The target was a GIY-YIG nuclease family protein from Bacteroidota, possibly a single domain of it, and the binder was an antibody Fv. All structures and binding effects described here were computed, and none was measured in a laboratory.

Target sequence: MYFAYVIQCINFPDYFYKGHCENLEVRLKQHNSLKTKSNKHYAPFRIVYFEPFDTRDQAILKEKYWKTGAGRRYLQKILITVP

Starting design: VH: QVQLVQSGAEVKKPGSSVKVSCKASGGSLYSYIVGWVRQAPGQGLEWVGSVLAILGIINYARKFQGRVTITADKSSNIAYMELTSLRFEDTAVYYCARAMFNYIIDDDGRIAGPLGVWGQGTTVTVSS VL: QSALTQPPSASGSPGQSVTISCTGTYNDIGNYNLVSWYQQHAGKVPKLMIFEVDRRPSGVPDRFSGSKSGNTASLTVSGLQAEDEADYYCSSPSDDDDPFVFGGGTKLTVL

The two are predicted to dock like this:
Amino acid sequence: MYFAYVIQCINFPDYFYKGHCENLEVRLKQHNSLKTKSNKHYAPFRIVYFEPFDTRDQAILKEKYWKTGAGRRYLQKILITVP
Amino acid sequence: QVQLVQSGAEVKKPGSSVKVSCKASGGSLYSYIVGWVRQAPGQGLEWVGSVLAILGIINYARKFQGRVTITADKSSNIAYMELTSLRFEDTAVYYCARAMFNYIIDDDGRIAGPLGVWGQGTTVTVSS
Amino acid sequence: QSALTQPPSASGSPGQSVTISCTGTYNDIGNYNLVSWYQQHAGKVPKLMIFEVDRRPSGVPDRFSGSKSGNTASLTVSGLQAEDEADYYCSSPSDDDDPFVFGGGTKLTVL
């Protein structure tokens, strides 16, 4: 089971990150445990959206779609009301 | 294609409890929001609660808070809804449904998703 | 009970268009672009017809369309057919006590 996911920076709600993984909880902890000077401004994050997939390639394709202009517009439409 | 099969009809007395099961085949429940929705005779749809087991998130409708417990078992691919202290007005068809997408709509853990796959329903009749 | 208000009934003749409204508040329909619509024939389970305001699941004909303006969502059924006779329910996330709410339902009659 693989996942394509979207996380939002809690302290800067306009900052979103799109990725894929095999374990959502582990991956979120990795994002939140990175404590460099640049990461202090962006951690912590929360999951706001995800889709499960049977294959890694499907999850990668969904992540790539979200990084296109059309994919960004889709996410902005569904996430516009999330703080 | 995922299918949801629910446990059979129940006749219960007031003050008792009922536990309805919802088994998925052809897909996982663990990684999707599973919602529980009931419908009393001649009435509309009423949301009871939802679970997103992979993140350990459960939401209950305020009306049922304290009387309902929703769980999911990863290994069996079964979700459960238990309703206690049954009343005559709890007579309804109880549906489980799996969301197409998983939205976590705020940092308090409110979950939502469009309910794309529905179980056949479980009739619960509360009578003395 | 329901935070979303629908008319109790609607009707149209075959081939016409019918619009069913779903009115909430800023805290639900106004704030979220996550309105869904469900069709339920008598004695049957509900079926998802529209999600995310205006999207159709695979297999739902394009004569079913959705929209929203402010705090009101709408389901439009064009080219009305006899099999469209059913109950229709809207739903939305909400910032209120319940994070998810249904409308009260609309019985659509095909004349």
């Amino acid at each position: 089971m693989y996942f394509a996911y979207v996380i939002q920076c809690i302290n800067f709600p306009d900052y979103f990150y799109k990725g894929h993984c095999e374990n959502l909880e582990v991956r979120l902890k990795q994002h939140n445990s990175l404590k460099t000077k640049s990461n202090k401004h962006y951690a912590p994050f929360r999951i706001v959206y995800f889709e499960p997939f049977d294959t890694r390639d499907q999850a990668i394709l969904k992540e790539k779609y979200w990084k296109t202009g059309a994919g960004r517009r889709y996410l902005q439409k569904i996430l516009i009301t999330v703080p | 294609q995922v299918q949801l099969v629910q446990s059979g009809a129940e006749v219960k007395k007031p003050g008792s409890s009922v536990k309805v099961s919802c088994k998925a085949s052809g897909g996982s429940l663990y990684s999707y929001i599973v919602g529980w929705v009931r419908q009393a005779p001649g009435q509309g749809l009423e949301w009871v609660g939802s679970v997103l087991a992979i993140l350990g998130i459960i939401n209950y409708a305020r009306k049922f808070q304290g009387r309902v417990t929703i769980t999911a078992d990863k290994s069996s691919n079964i979700a459960y809804m238990e309703l206690t202290s049954l009343r005559f007005e709890d007579t309804a068809v109880y549906y489980c449904a799996r969301a197409m997408f998983n939205y976590i709509i705020d940092d308090d853990g409110r979950i939502a998703g469009p309910l794309g796959v529905w179980g056949q329903g479980t009739t619960v009749t509360v009578s003395s | 009970q329901s935070a979303l208000t629908q008319p109790p009934s609607a009707s149209g003749s075959p081939g016409q268009s019918v619009t069913i409204s779903c009115t909430g508040t800023y805290n639900d329909i106004g704030n979220y672009n996550l309105v869904s619509w469900y069709q339920q024939h008598a004695g049957k389970v509900p079926k998802l017809m529209i999600f995310e305001v205006d999207r159709r699941p695979s297999g739902v004909p394009d004569r079913f369309s959705g929209s929203k303006s402010g705090n009101t969502a709408s389901l439009t059924v064009s080219g009305l057919q006899a099999e469209d006779e059913a109950d229709y329910y809207c739903s939305s996330p909400s910032d209120d006590d319940d994070p998810f709410v249904f409308g009260g339902g609309t019985k659509l009659t095909v004349l």

Binder residues are marked HC (heavy chain) or LC (light chain) and numbered sequentially along each chain. Unmarked residues belong to the target.

At the start, CDR-H3 ran along a target strand, with HC Asn102 and HC Ile104 forming backbone hydrogen bonds to Phe50 and Val48. CDR-H1 and CDR-H2 covered a hydrophobic patch of Phe3, Ile47, Phe50 and Pro52. The light chain met the helix bearing Tyr74, Lys77 and Ile78, and reached Thr81 beyond it. This design was the first running best.

## Variant 1: HC F101G

HC F101G ranked far worse than the starting design and was dropped. In CDR-H3, HC Phe101 had rested against Tyr49 and Glu51, whereas the glycine variant could not be placed reliably. Removing the ring probably both emptied that space and loosened the loop.

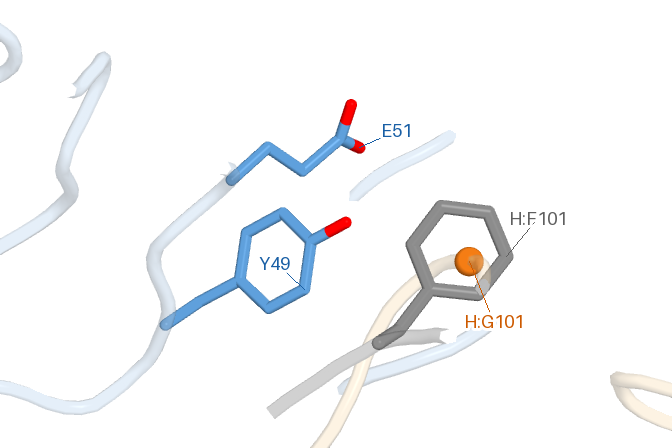
HC F101G near Tyr49 and Glu51, with the old side chain gray, the new residue orange and target residues blue. Dashes in these pictures mark polar contacts in a single prediction; some don't hold up in repeat predictions, and the text doesn't count them.

## Variant 2: HC S31V

HC S31V ranked higher and became the running best. This CDR-H1 position touched Phe3 and Pro52 both before and after, but valine's methyl groups plausibly suited those nonpolar surfaces better than serine's hydroxyl. Elsewhere, LC Glu52 gained a backbone hydrogen bond to Lys77.

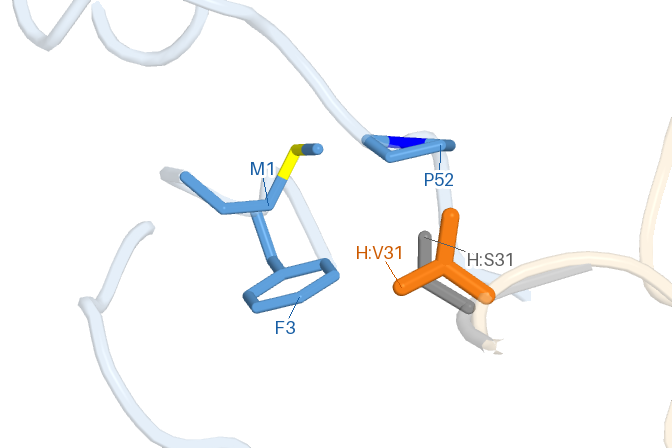
HC S31V beside Met1, Phe3 and Pro52.

## Variant 3: HC F101H

HC F101H was predicted to improve binding and was carried forward. Phenylalanine had lain against Tyr49 and Glu51; histidine gave up Glu51 but stayed against Tyr49 and added a hydrogen bond to it. Together with the glycine result, this suggested that the site wanted a ring, preferably one with polar atoms.

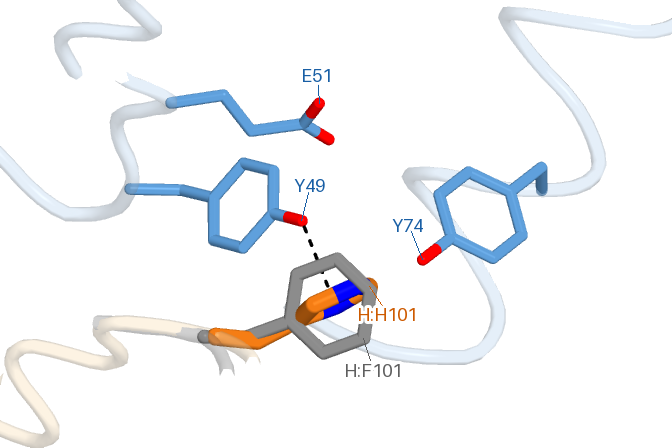
HC F101H among Tyr49, Glu51 and Tyr74.

## Variant 4: HC L55D + HC Y103F

HC L55D + HC Y103F ranked far below the running best and was discarded. HC Leu55 in CDR-H2 had grazed Glu25, Ile47 and Phe50, while HC Tyr103 in CDR-H3 had leaned on Tyr49. The variant had no dependable binding arrangement. An aspartate near hydrophobic residues and a glutamate may have been unfavorable, but its effect could not be separated from the loss of the tyrosine hydroxyl.

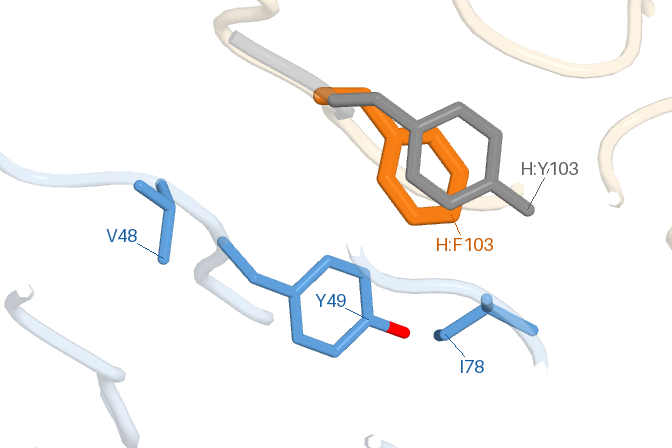
HC Y103F with Val48, Tyr49 and Ile78.

## Variant 5: LC E52P

LC E52P ranked lower, so the glutamate stayed. From CDR-L2, it had hydrogen-bonded to Tyr74 and Lys77 and nestled against Tyr74 and Ile78. Proline, lacking both a carboxylate and a backbone NH, kept only Ile78, and LC Arg55 also lost its bond to Tyr74. New heavy-chain contacts with Met1, Phe50 and Ile78 apparently did not compensate.

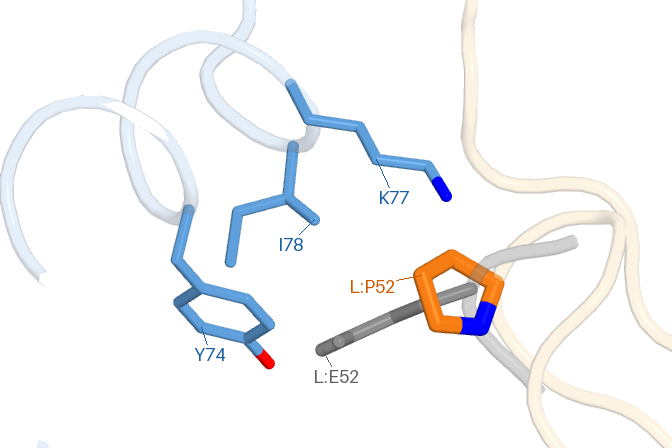
LC E52P facing Tyr74, Lys77 and Ile78.

## Variant 6: HC V31Q + LC N31E

A large drop in rank followed HC V31Q + LC N31E, and neither mutation was kept. HC Gln31 retained valine's contacts with Phe3 and Pro52 and also reached Met1. In CDR-L1, LC Glu31 lost the asparagine's contact with Thr81 and found no stable partner. Either the polar amide on a nonpolar patch or the new negative charge could have been responsible.

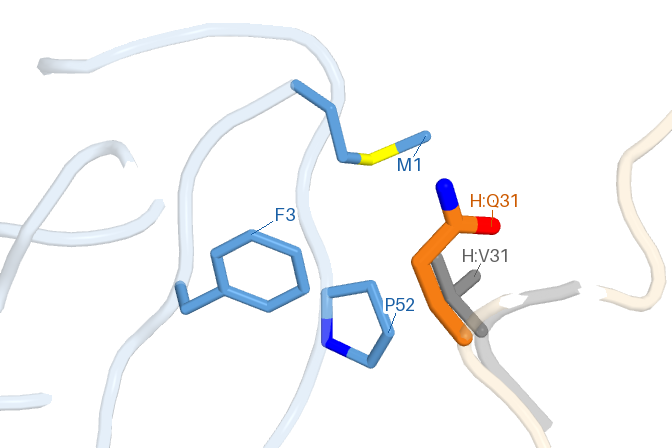
HC V31Q beside Met1, Phe3 and Pro52.

## Variant 7: LC R55L

LC R55L ranked about level with the running best and was not adopted. The CDR-L2 arginine had hydrogen-bonded to Tyr74, whereas leucine only brushed Tyr74 and Lys77. That bond seemed dispensable, perhaps because LC Glu52 already engaged the same tyrosine.

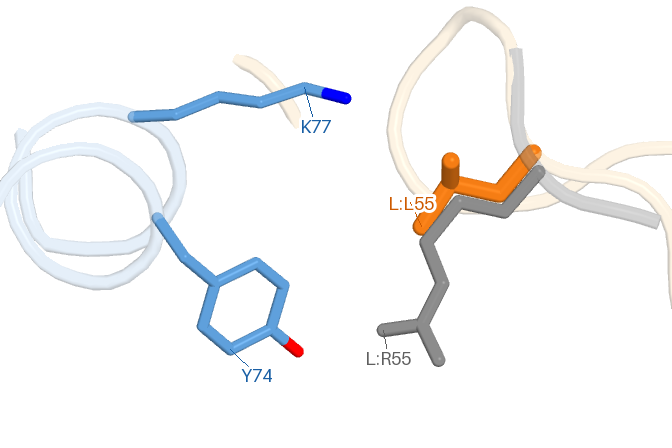
LC R55L near Tyr74 and Lys77.

## Variant 8: LC L34F

LC L34F was predicted to impair binding and was set aside. Both side chains at this CDR-L1 position contacted Ile78, but with phenylalanine, LC Glu52 lost its backbone bond to Lys77. The larger, stiffer ring may have disturbed the fit against the helix.

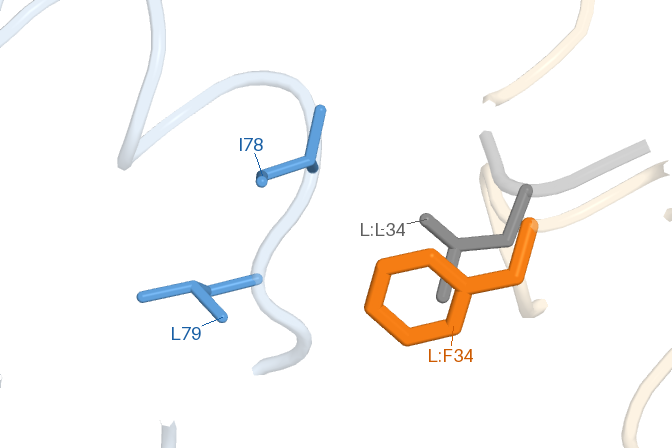
LC L34F next to Ile78 and Leu79.

## Variant 9: LC N31R + LC F100M

LC N31R + LC F100M ranked better, and both mutations entered the running best. LC Asn31 had touched Thr81; the longer arginine lay against Ile80 instead, and HC Val31 picked up Met1. LC position 100, in CDR-L3, had no persistent target contact with either side chain. The arginine offered the more visible explanation, but an indirect effect of the methionine remained possible.

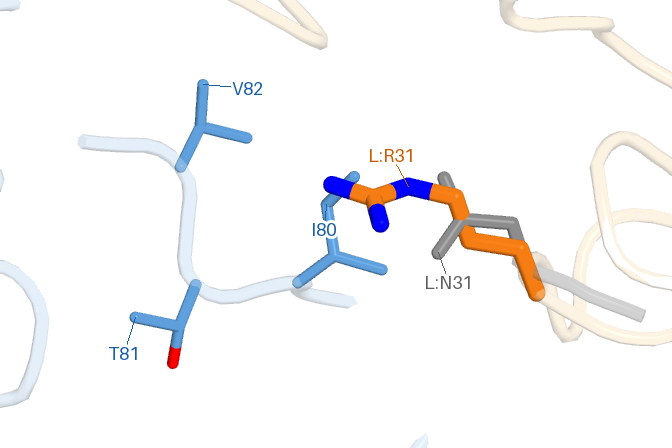
LC N31R with Ile80, Thr81 and Val82.

## Variant 10: HC Y32L

HC Y32L ranked worse and was rejected. Leucine preserved this CDR-H1 position's contact with Pro52, but HC Val31 lost Met1 and LC Arg31 lost Ile80. Aromatic rings stack well on proline, so tyrosine may have steadied the binder in a way leucine could not.

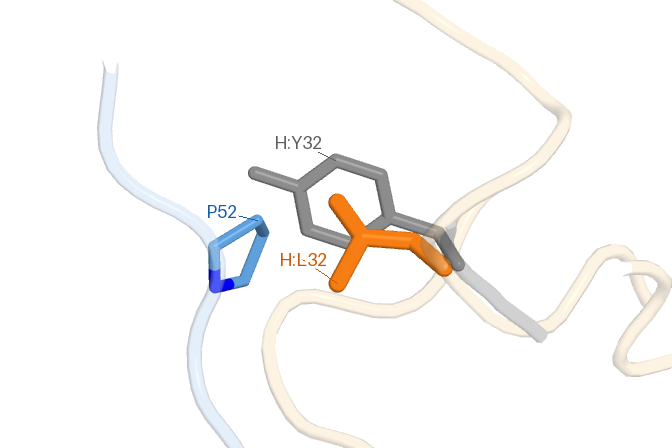
HC Y32L against Pro52.

## Variant 11: HC V31N + LC D54N

HC V31N + LC D54N ranked below the running best, which stayed unchanged. HC Asn31 kept Phe3 and Pro52 but lost Met1. In CDR-L2, the salt bridge from LC Asp54 to Lys77 became a neutral hydrogen bond, and LC Glu52 lost its backbone bond to that lysine. Poorer nonpolar packing and the missing charge pair were both plausible causes.

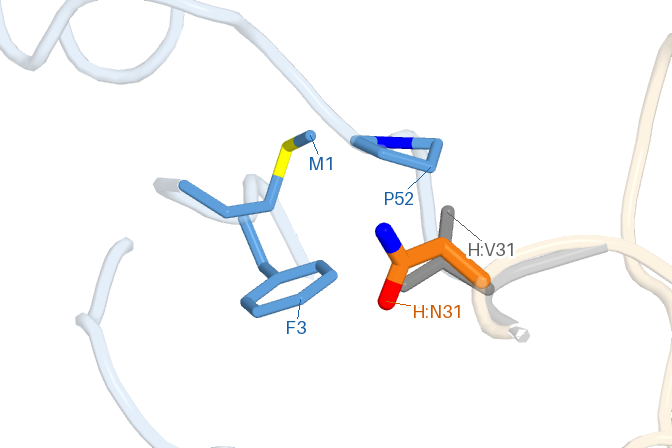
HC V31N beside Met1, Phe3 and Pro52.

## Variant 12: HC D106E + HC D107T

HC D106E + HC D107T left the ranking essentially unchanged and was not retained. In CDR-H3, HC Glu106 preserved the aspartate's backbone bond to Arg46, while HC Thr107 traded a salt bridge with Arg46 for a glancing contact. The bridge appeared to add little, unless the glutamate offset its loss.

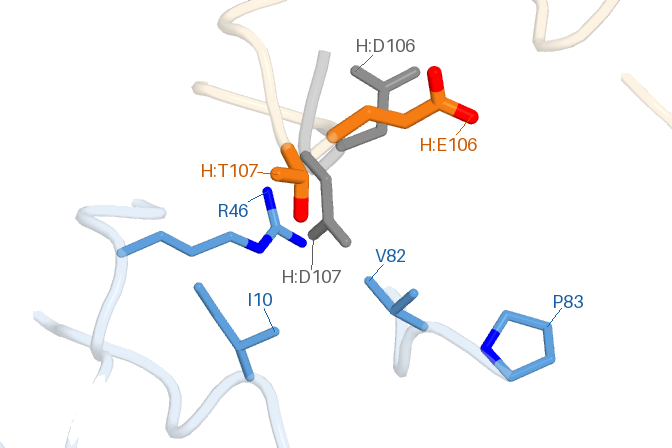
HC D106E + HC D107T with Ile10, Arg46, Val82 and Pro83.

## Variant 13: LC N33F

With LC N33F the design ranked lower, so the asparagine remained. This CDR-L1 residue had both touched Lys77 and hydrogen-bonded to its backbone; phenylalanine could only touch it. LC Glu52 also lost its bond to Lys77, and LC Arg31 left Ile80. The small amide probably helped position the light chain on the helix.

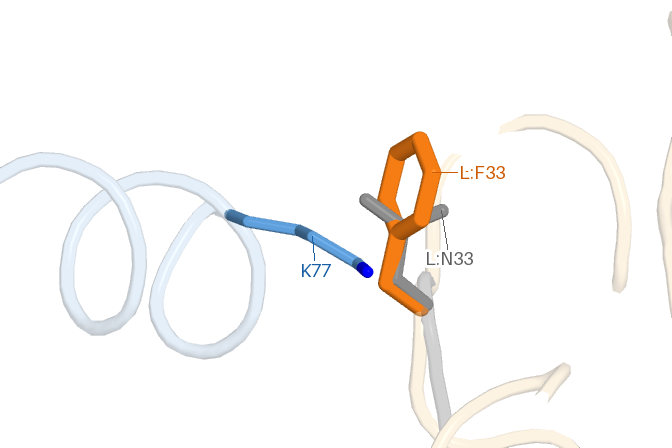
LC N33F at Lys77.

## Variant 14: HC Y103N + LC R55L

HC Y103N + LC R55L ranked higher and replaced the running best. HC Tyr103 had sat against Tyr49 and Ile78. Asparagine lay against Phe50 instead, hydrogen-bonding to its backbone through both main chain and side chain. HC His101 gained Glu51, and HC Leu55 lost a contact with Leu24. LC Leu55 again gave up the bond to Tyr74, only skimming it and Lys77. Since LC R55L alone had been neutral in an earlier background, the gain likely came from the asparagine pairing with the strand.

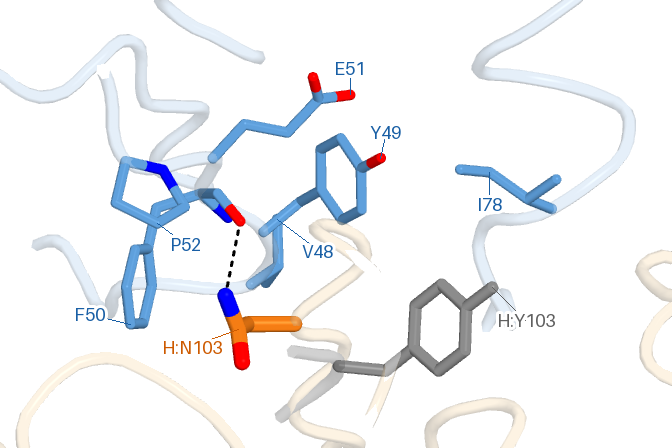
HC Y103N along Val48, Tyr49, Phe50, Glu51 and Pro52, with Ile78.

## Variant 15: HC D106F

HC D106F ranked neither clearly better nor worse and was not taken up. The aspartate's backbone bond to Arg46 gave way to a faint contact. HC Asp107 came to rest against Arg46, while HC Leu55 lost Phe50. This end of CDR-H3 seemed tolerant of quite different side chains.

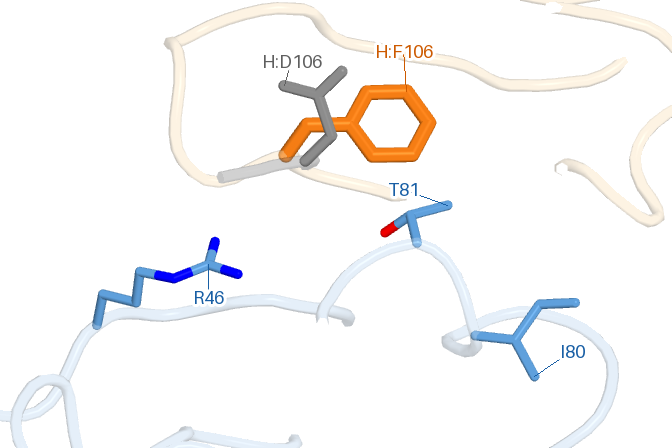
HC D106F near Arg46, Ile80 and Thr81.

## Variant 16: LC N33F + LC L34F

LC N33F + LC L34F ranked worse, as each mutation had alone, and was dropped. LC Phe33 touched Lys77 without the asparagine's hydrogen bond, and LC Phe34 did not hold leucine's contact with Ile78. The adjacent rings were probably too bulky for this stretch of helix.

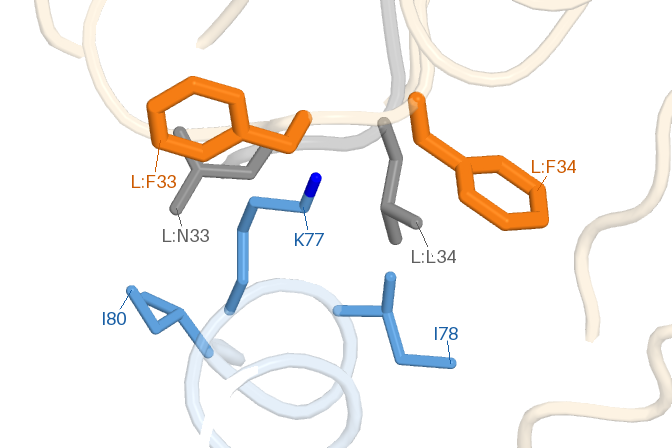
LC N33F + LC L34F facing Lys77, Ile78 and Ile80.

## The resulting design

The overall best was variant 14, carrying HC S31V + HC F101H + HC Y103N + LC N31R + LC R55L + LC F100M. It ranked far above the start, with a confidently predicted interface.

Final sequence: VH: QVQLVQSGAEVKKPGSSVKVSCKASGGSLYVYIVGWVRQAPGQGLEWVGSVLAILGIINYARKFQGRVTITADKSSNIAYMELTSLRFEDTAVYYCARAMHNNIIDDDGRIAGPLGVWGQGTTVTVSS VL: QSALTQPPSASGSPGQSVTISCTGTYNDIGRYNLVSWYQQHAGKVPKLMIFEVDLRPSGVPDRFSGSKSGNTASLTVSGLQAEDEADYYCSSPSDDDDPMVFGGGTKLTVL

CDR-H3 now sat differently on the strand: HC Asn103 and HC Ile105 paired with Phe50 and Val48, HC Ile104 covered Tyr49 and Ile78, and HC Asn102 hydrogen-bonded to Tyr49 and Tyr74. HC His101 contacted Glu51 rather than Tyr49, and LC Tyr32, rather than LC Arg31, touched Ile80.

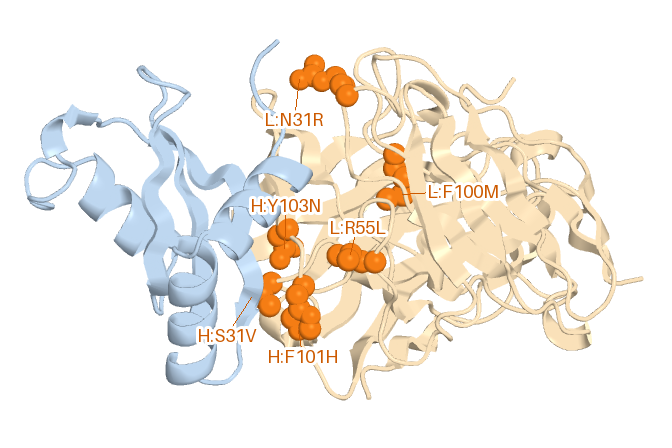
The final complex, with the target pale blue, the binder pale orange and the side chains that differ from the start as orange spheres.

## What the predictions favor

Along the strand from Arg46 to Glu51, the predictions favor backbone pairing with CDR-H3, a polar ring at HC 101 and, probably, a small amide at HC 103. On the patch around Phe3, Phe50 and Pro52, they favor valine at HC 31 and tyrosine at HC 32, alongside the aliphatic residues at HC 52, 54 and 55. At the helix, they favor LC Asn33 and LC Glu52 for hydrogen bonds and LC Leu34 against Ile78, with LC Asp54 supplying a salt bridge to Lys77. LC 55, HC 106 and HC 107 appear more permissive.

The predictions argue against glycine at HC 101, leucine at HC 32, proline at LC 52 and phenylalanine at LC 33 or 34. Amides at HC 31, acids at HC 55 or LC 31, phenylalanine at HC 103 and a neutral LC 54 also warrant caution, though each was tested only alongside another mutation.